# Designing a minibinder against a putative Hoeflea transcriptional regulator

Our target is a putative transcriptional regulator from an unclassified Hoeflea, possibly just one domain of it.

Target sequence: MMKMNSAVKVFSVLAHEGRVQLLQTLVQAGDKGSSVSALADAIGQNLKTVSAQLLLMADAELVIARREGKQMIYCAQYETLGALFSFIMHDCCGGNEDLRRTVQRVCKC

Starting binder: GSLIEEVLEYNEREFREFVEYVEDEGLRERFYEKIEEYLEDLREELEEMSEEEIREEFEHAKRLFRYLRENPELGQLFISSIFLMAILFNN

In silico complex, binder last:
């Protein structure tokens, strides 16, 4: 189970539009992932900036890299996002129906 | 009706207030956009409800935000996290 300090760290890394855009792009790419150059093109940022942000996100376990030929491919780590969501639901809900109802409406799940 | 607008206005003010702590202006604007999308969906639901059901929705919102204000830091994390999930997965 994710602890409070881990949840705060994950959110602090995601409290930046550029990093949210990177993660959103990787979520859309699915299991294929994306190269650093493709991500830079997709969000309109230079390679050096995107590479630095991906390293920060990898340190927070939001993304993971794999080698495919001579390219590094990044993928979203859904386990981390799921753990963050579970942490929020366990700490906030505690059987609170108003919280559950709000989550269902916002997330359309 | 004016009751529907009261419910929507209350929800809008409270959700926006809980994400105000986010210093990144671009991300905060993304949150505002998702909040607006939520409010449009909520309006559609409210327009199909009886007045009694709409009043129950208003009481739900009041209970929700009262609860979150008992633990404001956790409330901020909760609200920003659910809208972040909407940004990431609901496009």
């Amino acid at each position: 189970m994710m602890k409070m300090n881990s949840a705060v760290k994950v959110f602090s890394v995601l409290a930046h539009e550029g990093r949210v855009q990177l993660l959103q792009t990787l979520v859309q790419a699915g299991d294929k992932g994306s190269s650093v150059s493709a991500l830079a093109d997709a969000i309109g940022q230079n390679l050096k900036t995107v590479s630095a942000q991906l390293l920060l996100m990898a340190d927070a376990e939001l993304v993971i890299a794999r080698r495919e030929g001579k390219q590094m491919i990044y993928c979203a780590q859904y386990e981390t996002l799921g753990a963050l969501f579970s942490f929020i639901m366990h700490d906030c809900c505690g059987g609170n129906e108003d919280l559950r109802r709000t989550v269902q409406r916002v997330c359309k799940c | 009706g004016s009751l529907i607008e009261e419910v929507l206005e209350y929800n809008e003010r409270e959700f926006r207030e809980f994400v105000e702590y986010v210093e990144d202006e671009g991300l905060r604007e993304r949150f505002y956009e998702k909040i607006e999308e939520y409010l449009e969906d909520l309006r559609e639901e409210l327009e199909e409800m009886s007045e009694e059901e709409i009043r129950e929705e208003f009481e739900h919102a009041k209970r929700l935000f009262r609860y979150l204000r008992e633990n404001p830091e956790l409330g901020q994390l909760f609200i920003s996290s659910i809208f972040l999930m909407a940004i990431l997965f609901n496009n």

Every structure and every change in binding we discuss is a prediction, not a measurement.

## Phe31→Leu/Glu57→Met

We begin with two substitutions in the binder. Phe31 rests against the target's Phe11, and Glu57 forms salt bridges with its Arg101 and Arg105.

Compared with the starting design, the pair is predicted to reduce affinity sharply. Leu31 finds no lasting contact, and uncharged Met57 only grazes Arg105. Either loss could be responsible, and we keep the starting design as the current lead.

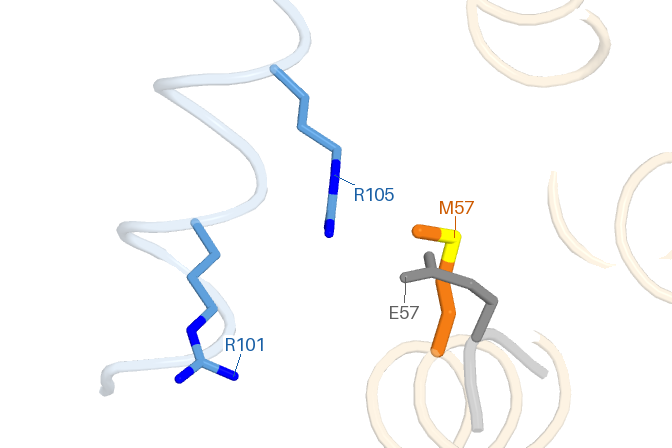
Glu57→Met beside the target's Arg101 and Arg105, with the old side chain gray, the new one orange and target residues blue. Dashes in these pictures mark polar contacts in a single prediction; the discussion ignores those that don't recur across predictions.

## Tyr67→Arg/Leu74→Ala

The binder's Tyr67 lies against the target's Leu99, while Leu74 meets its Met4 and Cys92.

In the model, replacing both seems to matter little for binding. Arg67 brushes the target's Cys93, Gly94 and Asn96, and Ala74 keeps only faint contacts. Perhaps the original packing here contributes little. The lead stays as it is.

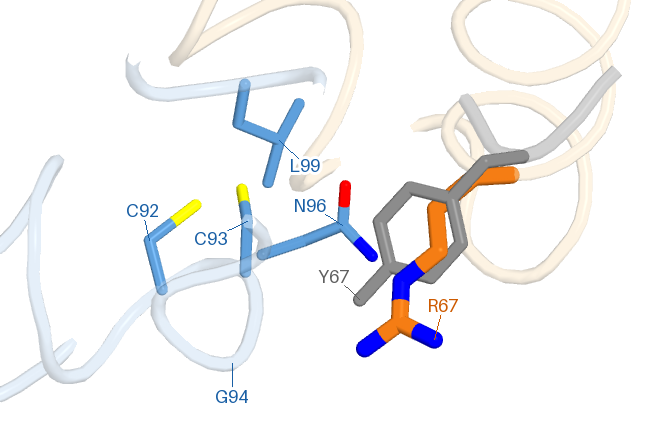
Tyr67→Arg with the target's Cys93, Gly94, Asn96 and Leu99.

## Glu57→Lys/Ala86→Gly

Now the binder's Glu57, partner of the two target arginines, changes along with Ala86, which just reaches the target's Val106.

This binder should bind far less avidly than the current lead, and we drop it. No reliable bound arrangement emerges, so we can only reason from chemistry: lysine would bring positive charge toward two arginines, and glycine could loosen the fourth helix.

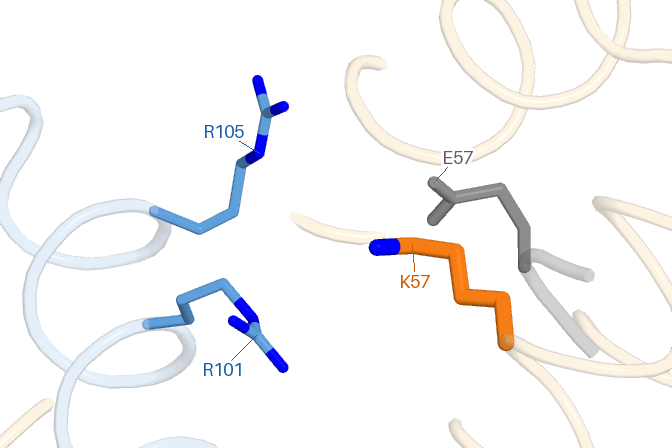
Glu57→Lys beside the target's Arg101 and Arg105.

## Ile82→Trp/Met85→Phe

On the binder's fourth helix, Ile82 touches the target's Val106, and Met85 touches the target's Leu84.

These substitutions are predicted to lower affinity greatly, so neither is kept. Yet Trp82 spreads across the target's Thr102, Val103 and Val106, and Phe85 reaches its Leu84, Phe85 and Ile88. Meanwhile the binder's Phe15 loses Thr102, suggesting that the added bulk displaces neighbors. Touching more of the target need not mean fitting it better.

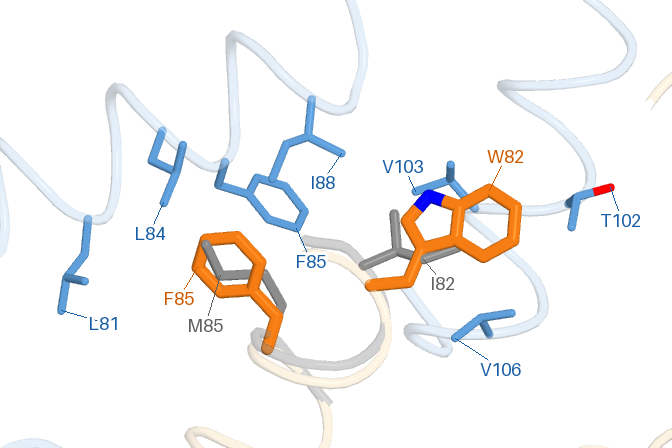
Ile82→Trp/Met85→Phe among the target's Leu84, Phe85, Ile88, Thr102, Val103 and Val106.

## Ser81→Thr

Next comes a single substitution on the same helix, where the binder's Ser81 sits against the target's Ile88.

The change seems to help predicted binding, and it becomes the current lead. Thr81 contacts the target's Leu84 as well as Ile88. Nearby, the binder's Leu77 gains Met4 and Ile88, and its Met85 gains the target's Phe85. Threonine's extra methyl group probably fills a small hydrophobic gap.

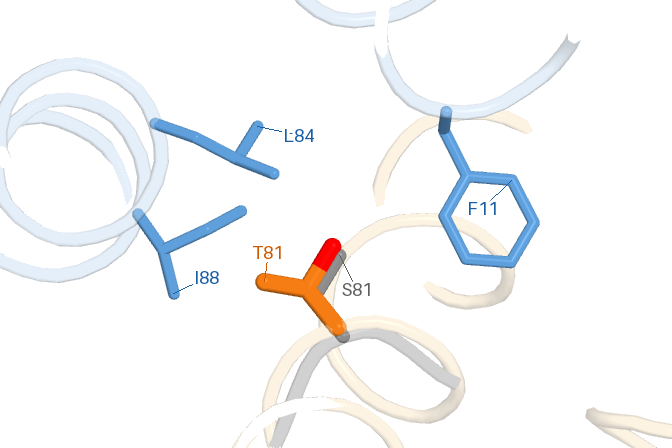
Ser81→Thr with the target's Phe11, Leu84 and Ile88.

## Leu27→Trp

Over on the binder's second helix, Leu27 nestles against the target's Ala15, Glu17 and Val20.

With tryptophan here, the binder should bind much less avidly than the current lead. Trp27 keeps Ala15 and Val20 but loses Glu17. The likely explanation is that a broad, rigid ring fits poorly where leucine sat. Leucine stays.

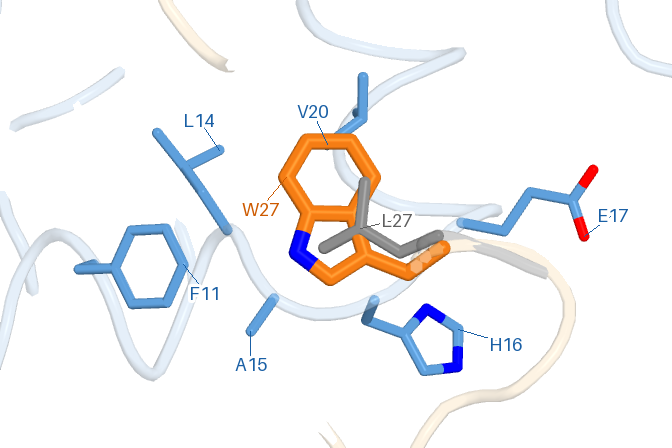
Leu27→Trp beside the target's Ala15, Glu17 and Val20.

## Leu64→Phe/Leu74→Val

The binder's Leu64, on the third helix, contacts the target's Asp98, Leu99 and Thr102. Leu74 still meets Met4 and Cys92.

Together, the substitutions are predicted to weaken binding substantially, and we discard them. Phe64 gives up Asp98, Val74 gives up Met4, and the binder's Leu77 loses Met4 and Phe87. Since alanine was tolerated at 74, the ring at 64 is a suspect, though valine's branched shape may also suit the helix poorly.

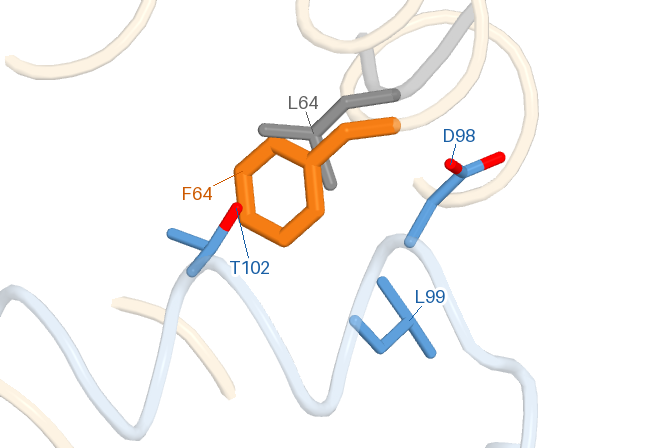
Leu64→Phe against the target's Asp98, Leu99 and Thr102.

## Phe15→Leu/Phe31→Met

Here we exchange two of the binder's aromatic rings: Phe15, which leans on the target's Thr102, and Phe31, which leans on its Phe11.

This seems to hurt predicted binding badly, so the lead is unchanged. Met31 still reaches Phe11, but Leu15 has no persistent partner, and the binder's Leu27 slips off Glu17. The rings may support the binder's own fold as well as the interface.

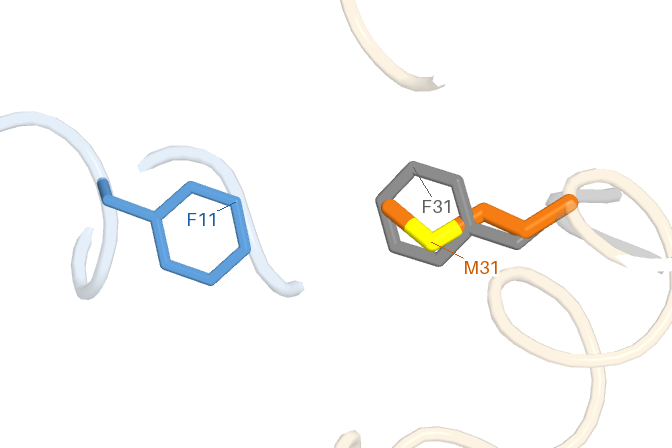
Phe31→Met beside the target's Phe11.

## His60→Ala/Tyr67→Glu

Back on the third helix, the binder's His60 hydrogen-bonds to the target's Asp98 and lies against Arg101. Tyr67 covers the target's Leu99.

The resulting binder should bind less avidly than the current lead, and we set it aside. Ala60 hardly reaches its former partners. Glu67 gains a hydrogen bond to the target's Asn96 but puts negative charge near Asp98. Both the lost histidine contacts and that repulsion could contribute.

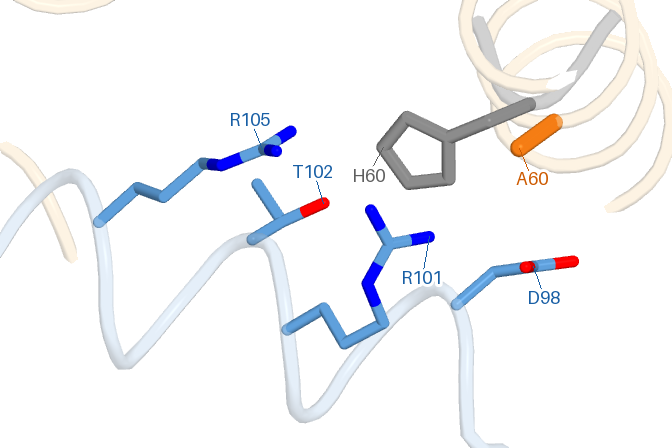
His60→Ala with the target's Asp98, Arg101 and Thr102.

## Leu27→Tyr/Ile82→Phe

This step revisits the binder's Leu27, against the target's Ala15, Glu17 and Val20, and Ile82, against its Val106.

The pair is predicted to reduce affinity steeply, and neither goes forward. There is no trustworthy complex from which to read contacts. Still, the result echoes the tryptophan variants, suggesting that one or both sites have little room for a ring.

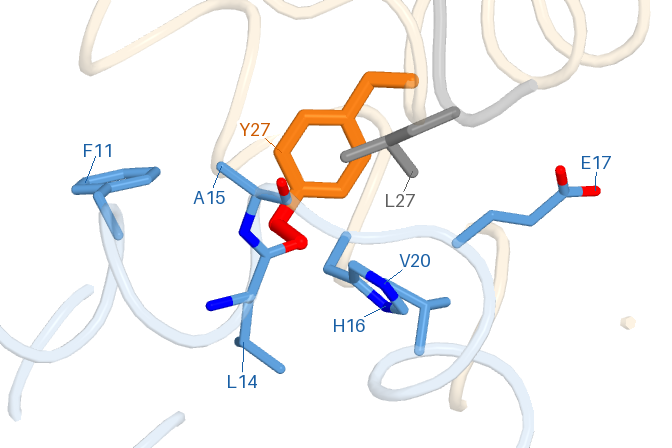
Leu27→Tyr near the target's Ala15, Glu17 and Val20.

## Leu64→Met/Met85→Phe

The binder's Leu64 touches the target's Asp98, Leu99 and Thr102, and Met85 now touches the target's Leu84 and Phe85.

This combination seems to help binding in the model, and it becomes the current lead. Met64 keeps all three partners, and the binder's His60 gains a hydrogen bond to Thr102. Phe85 adds the target's Leu81, although the binder's Phe89 loses that contact.

Flexible methionine may adapt to one surface while the ring fills another, but we cannot divide the credit. We can say that Phe85 is acceptable in this setting, which casts suspicion on Trp82 in the earlier pairing.

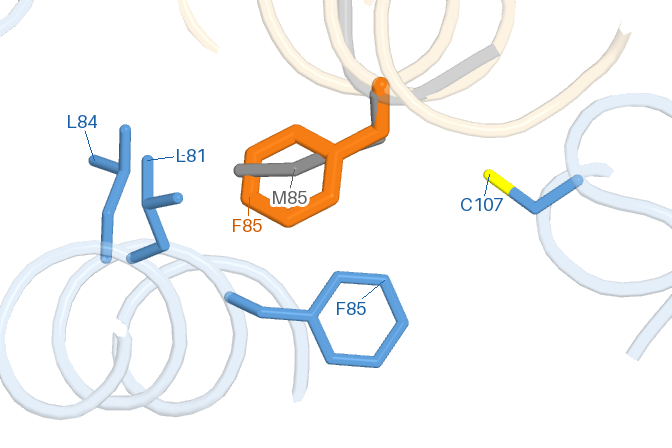
Met85→Phe among the target's Leu81, Leu84 and Phe85.

## Tyr21→Phe/Val22→Ile

In a loop of the binder, Tyr21 skims the target's Phe11, and Val22 makes no consistent contact.

With both replaced, the binder should bind about as avidly as the current lead, which we retain. Phe21 settles onto Phe11 and Ile22 just reaches it, but the binder's Phe31 loses its hold there. We may simply be trading one contact for another.

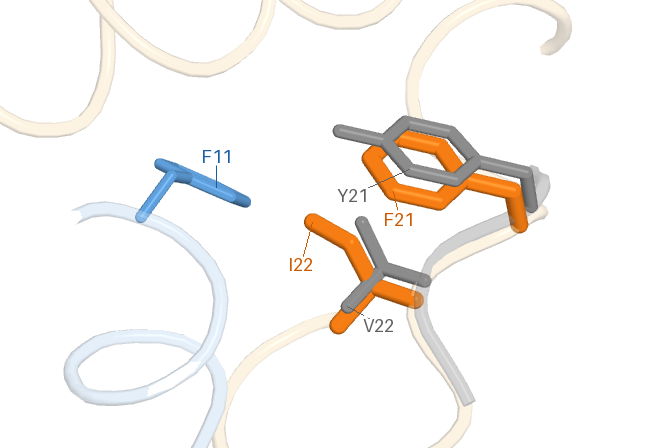
Tyr21→Phe/Val22→Ile beside the target's Phe11.

## Ala86→Ile/Leu88→Asn

Late in the fourth helix, the binder's Ala86 lightly touches the target's Val106, and Leu88 rests on its Leu23 and Gln24.

These substitutions are predicted to cause a large drop in affinity, and we reject them. The model cannot place this binder with confidence. Isoleucine might crowd a tight space, and polar asparagine would be a poor partner for Leu23.

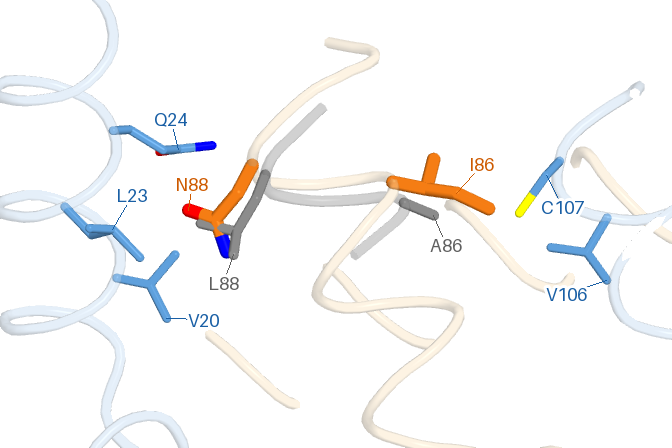
Ala86→Ile/Leu88→Asn near the target's Leu23, Gln24 and Val106.

## Leu74→Met

Now we change the binder's Leu74 alone, where it meets the target's Met4 and Cys92.

Methionine seems to make little difference to predicted binding. It keeps both partners and adds the target's Phe87, while the binder's Phe89 picks up Tyr78. Those extra contacts bring no evident benefit, so leucine remains in the lead.

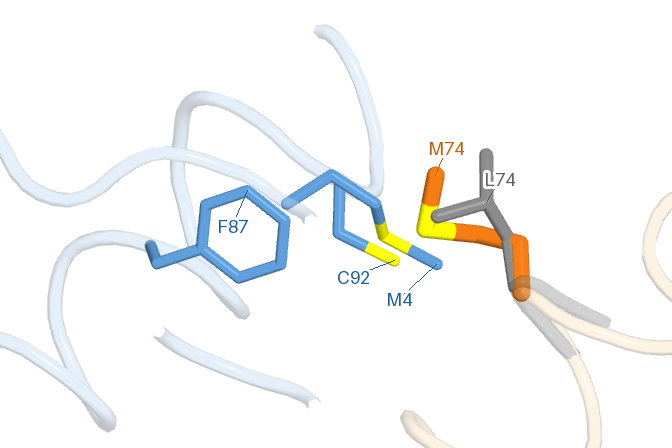
Leu74→Met with the target's Met4, Phe87 and Cys92.

## Gly26→Ala/Leu74→Met

The same substitution at Leu74, beside the target's Met4 and Cys92, now comes with one at the binder's Gly26, which scarcely touches the target's Glu17.

This binder should bind roughly as avidly as the current lead, and we carry neither change forward. Met74 repeats its contacts, Ala26 meets Glu17, and the binder's Arg30 forms a salt bridge to that glutamate. Given the previous step, alanine appears neutral too, perhaps because these surface contacts compete with water.

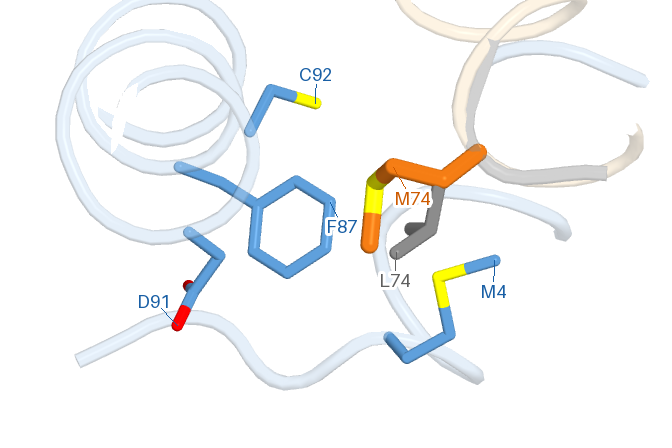
Leu74→Met with the target's Met4, Phe87, Asp91 and Cys92.

## Glu73→Asp/Leu74→Phe

These neighbors in the binder both contact the target's Met4, with Leu74 also touching Cys92.

The pair is predicted to enhance affinity, giving us a new current lead. Asp73 largely withdraws from Met4, and Phe74 lies against the target's Phe87 and Ile88 instead. The binder's Tyr67 gains a hydrogen bond to Asp91 and Leu77 gains Ala7, although His60 loses its bond to Thr102. A ring seated on that hydrophobic patch is a plausible explanation, but Asp73 may share the credit.

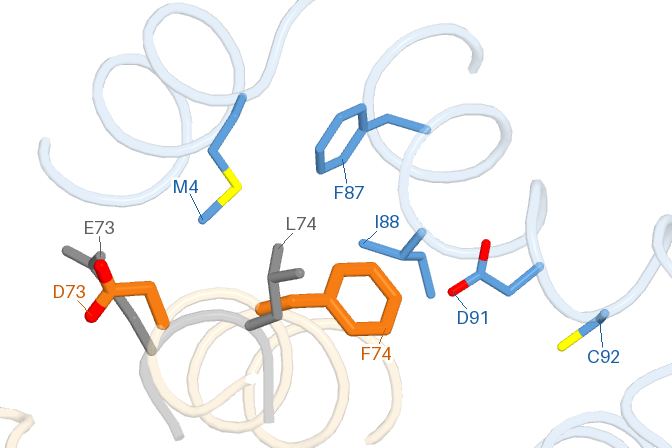
Glu73→Asp/Leu74→Phe near the target's Met4, Phe87, Ile88 and Cys92.

## Tyr67→Arg

We return to the binder's Tyr67, which now both covers the target's Leu99 and hydrogen-bonds to its Asp91.

Arginine seems to hurt predicted binding, so tyrosine stays. Arg67 makes only glancing contact with the target's Asn96 and Leu99, and forms no salt bridge to Asp91. Earlier, alongside Ala74, this substitution was tolerated. The difference may be that tyrosine now has a hydrogen bond to lose.

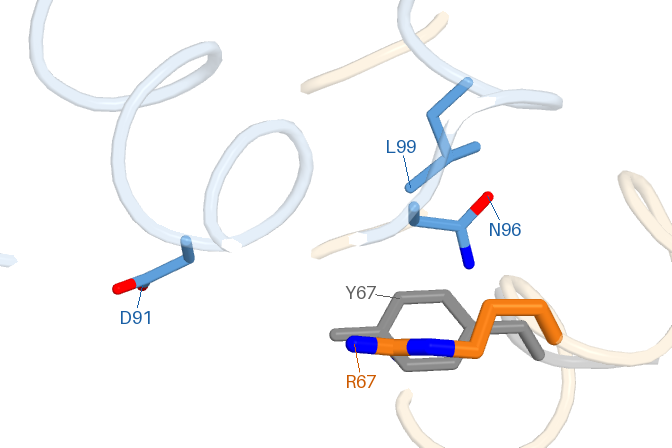
Tyr67→Arg with the target's Asp91, Asn96 and Leu99.

## Glu56→Ile/Phe74→Tyr

The binder's Glu56 lies just within reach of the target's Arg101, while Phe74 sits on its Phe87 and Ile88.

With these substitutions, the binder should bind far less avidly than the current lead, and we keep neither. Ile56 has no stable target contact. Tyr74 touches Met4 and Ile88 and hydrogen-bonds to the Ile88 backbone, but leaves Phe87. Elsewhere, the binder's Arg30 loses its hydrogen bond to Gln24. The hydroxyl may pull the ring out of place, or losing negative charge near Arg101 may be costly.

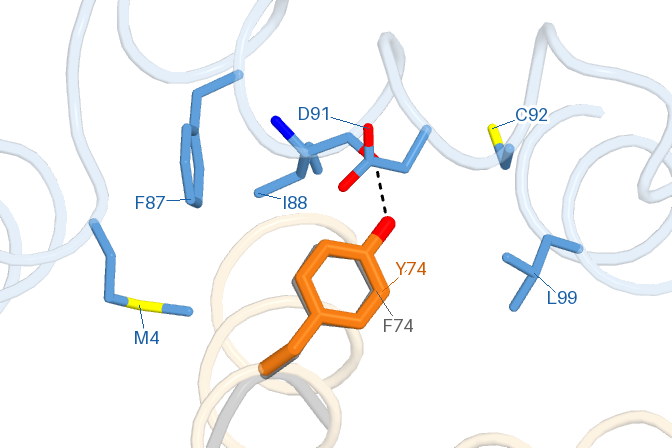
Phe74→Tyr among the target's Met4, Phe87 and Ile88.

## What this target wants from a binder

Our best design carries Leu64→Met/Glu73→Asp/Leu74→Phe/Ser81→Thr/Met85→Phe. It is predicted to bind far better than the starting design, with a confidently modelled interface.

Final binder: GSLIEEVLEYNEREFREFVEYVEDEGLRERFYEKIEEYLEDLREELEEMSEEEIREEFEHAKRMFRYLRENPDFGQLFISTIFLFAILFNN

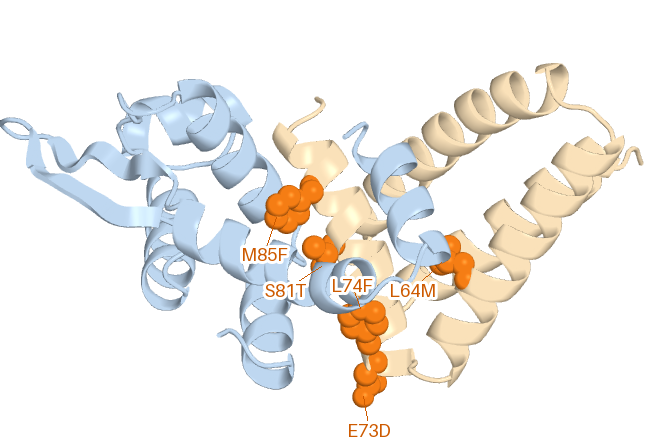
The final complex, with the target pale blue, the binder pale orange and the side chains that differ from the start as orange spheres.

The predictions favor a closely fitted, largely hydrophobic fourth helix. The binder's Phe74, Leu77, Phe78, Thr81 and Phe85 cover the target's Leu81, Leu84, Phe85, Phe87 and Ile88. Further along the binder's surface, Ile82 meets Val106, Leu84 meets Phe11, and Leu88 meets Leu23. Threonine at 81 is the only gain shown in isolation; Met64 with Phe85, and Asp73 with Phe74, are supported as pairs.

Around that core, the predictions favor keeping the binder's leucine at 27, phenylalanines at 15 and 31, and tyrosine at 67. They also favor Glu57 facing the target's Arg101 and Arg105, and His60 facing its Asp98.

They argue against tryptophan at binder position 27. Less certainly, since the changes came in pairs, they disfavor rings at 64 and 82, a hydroxyl on the ring at 74, negative charge at 67, loss of the acid at 57, and polarity at 88 or a replacement for Ala86. Throughout, fit appears to count for more than added bulk or extra contacts.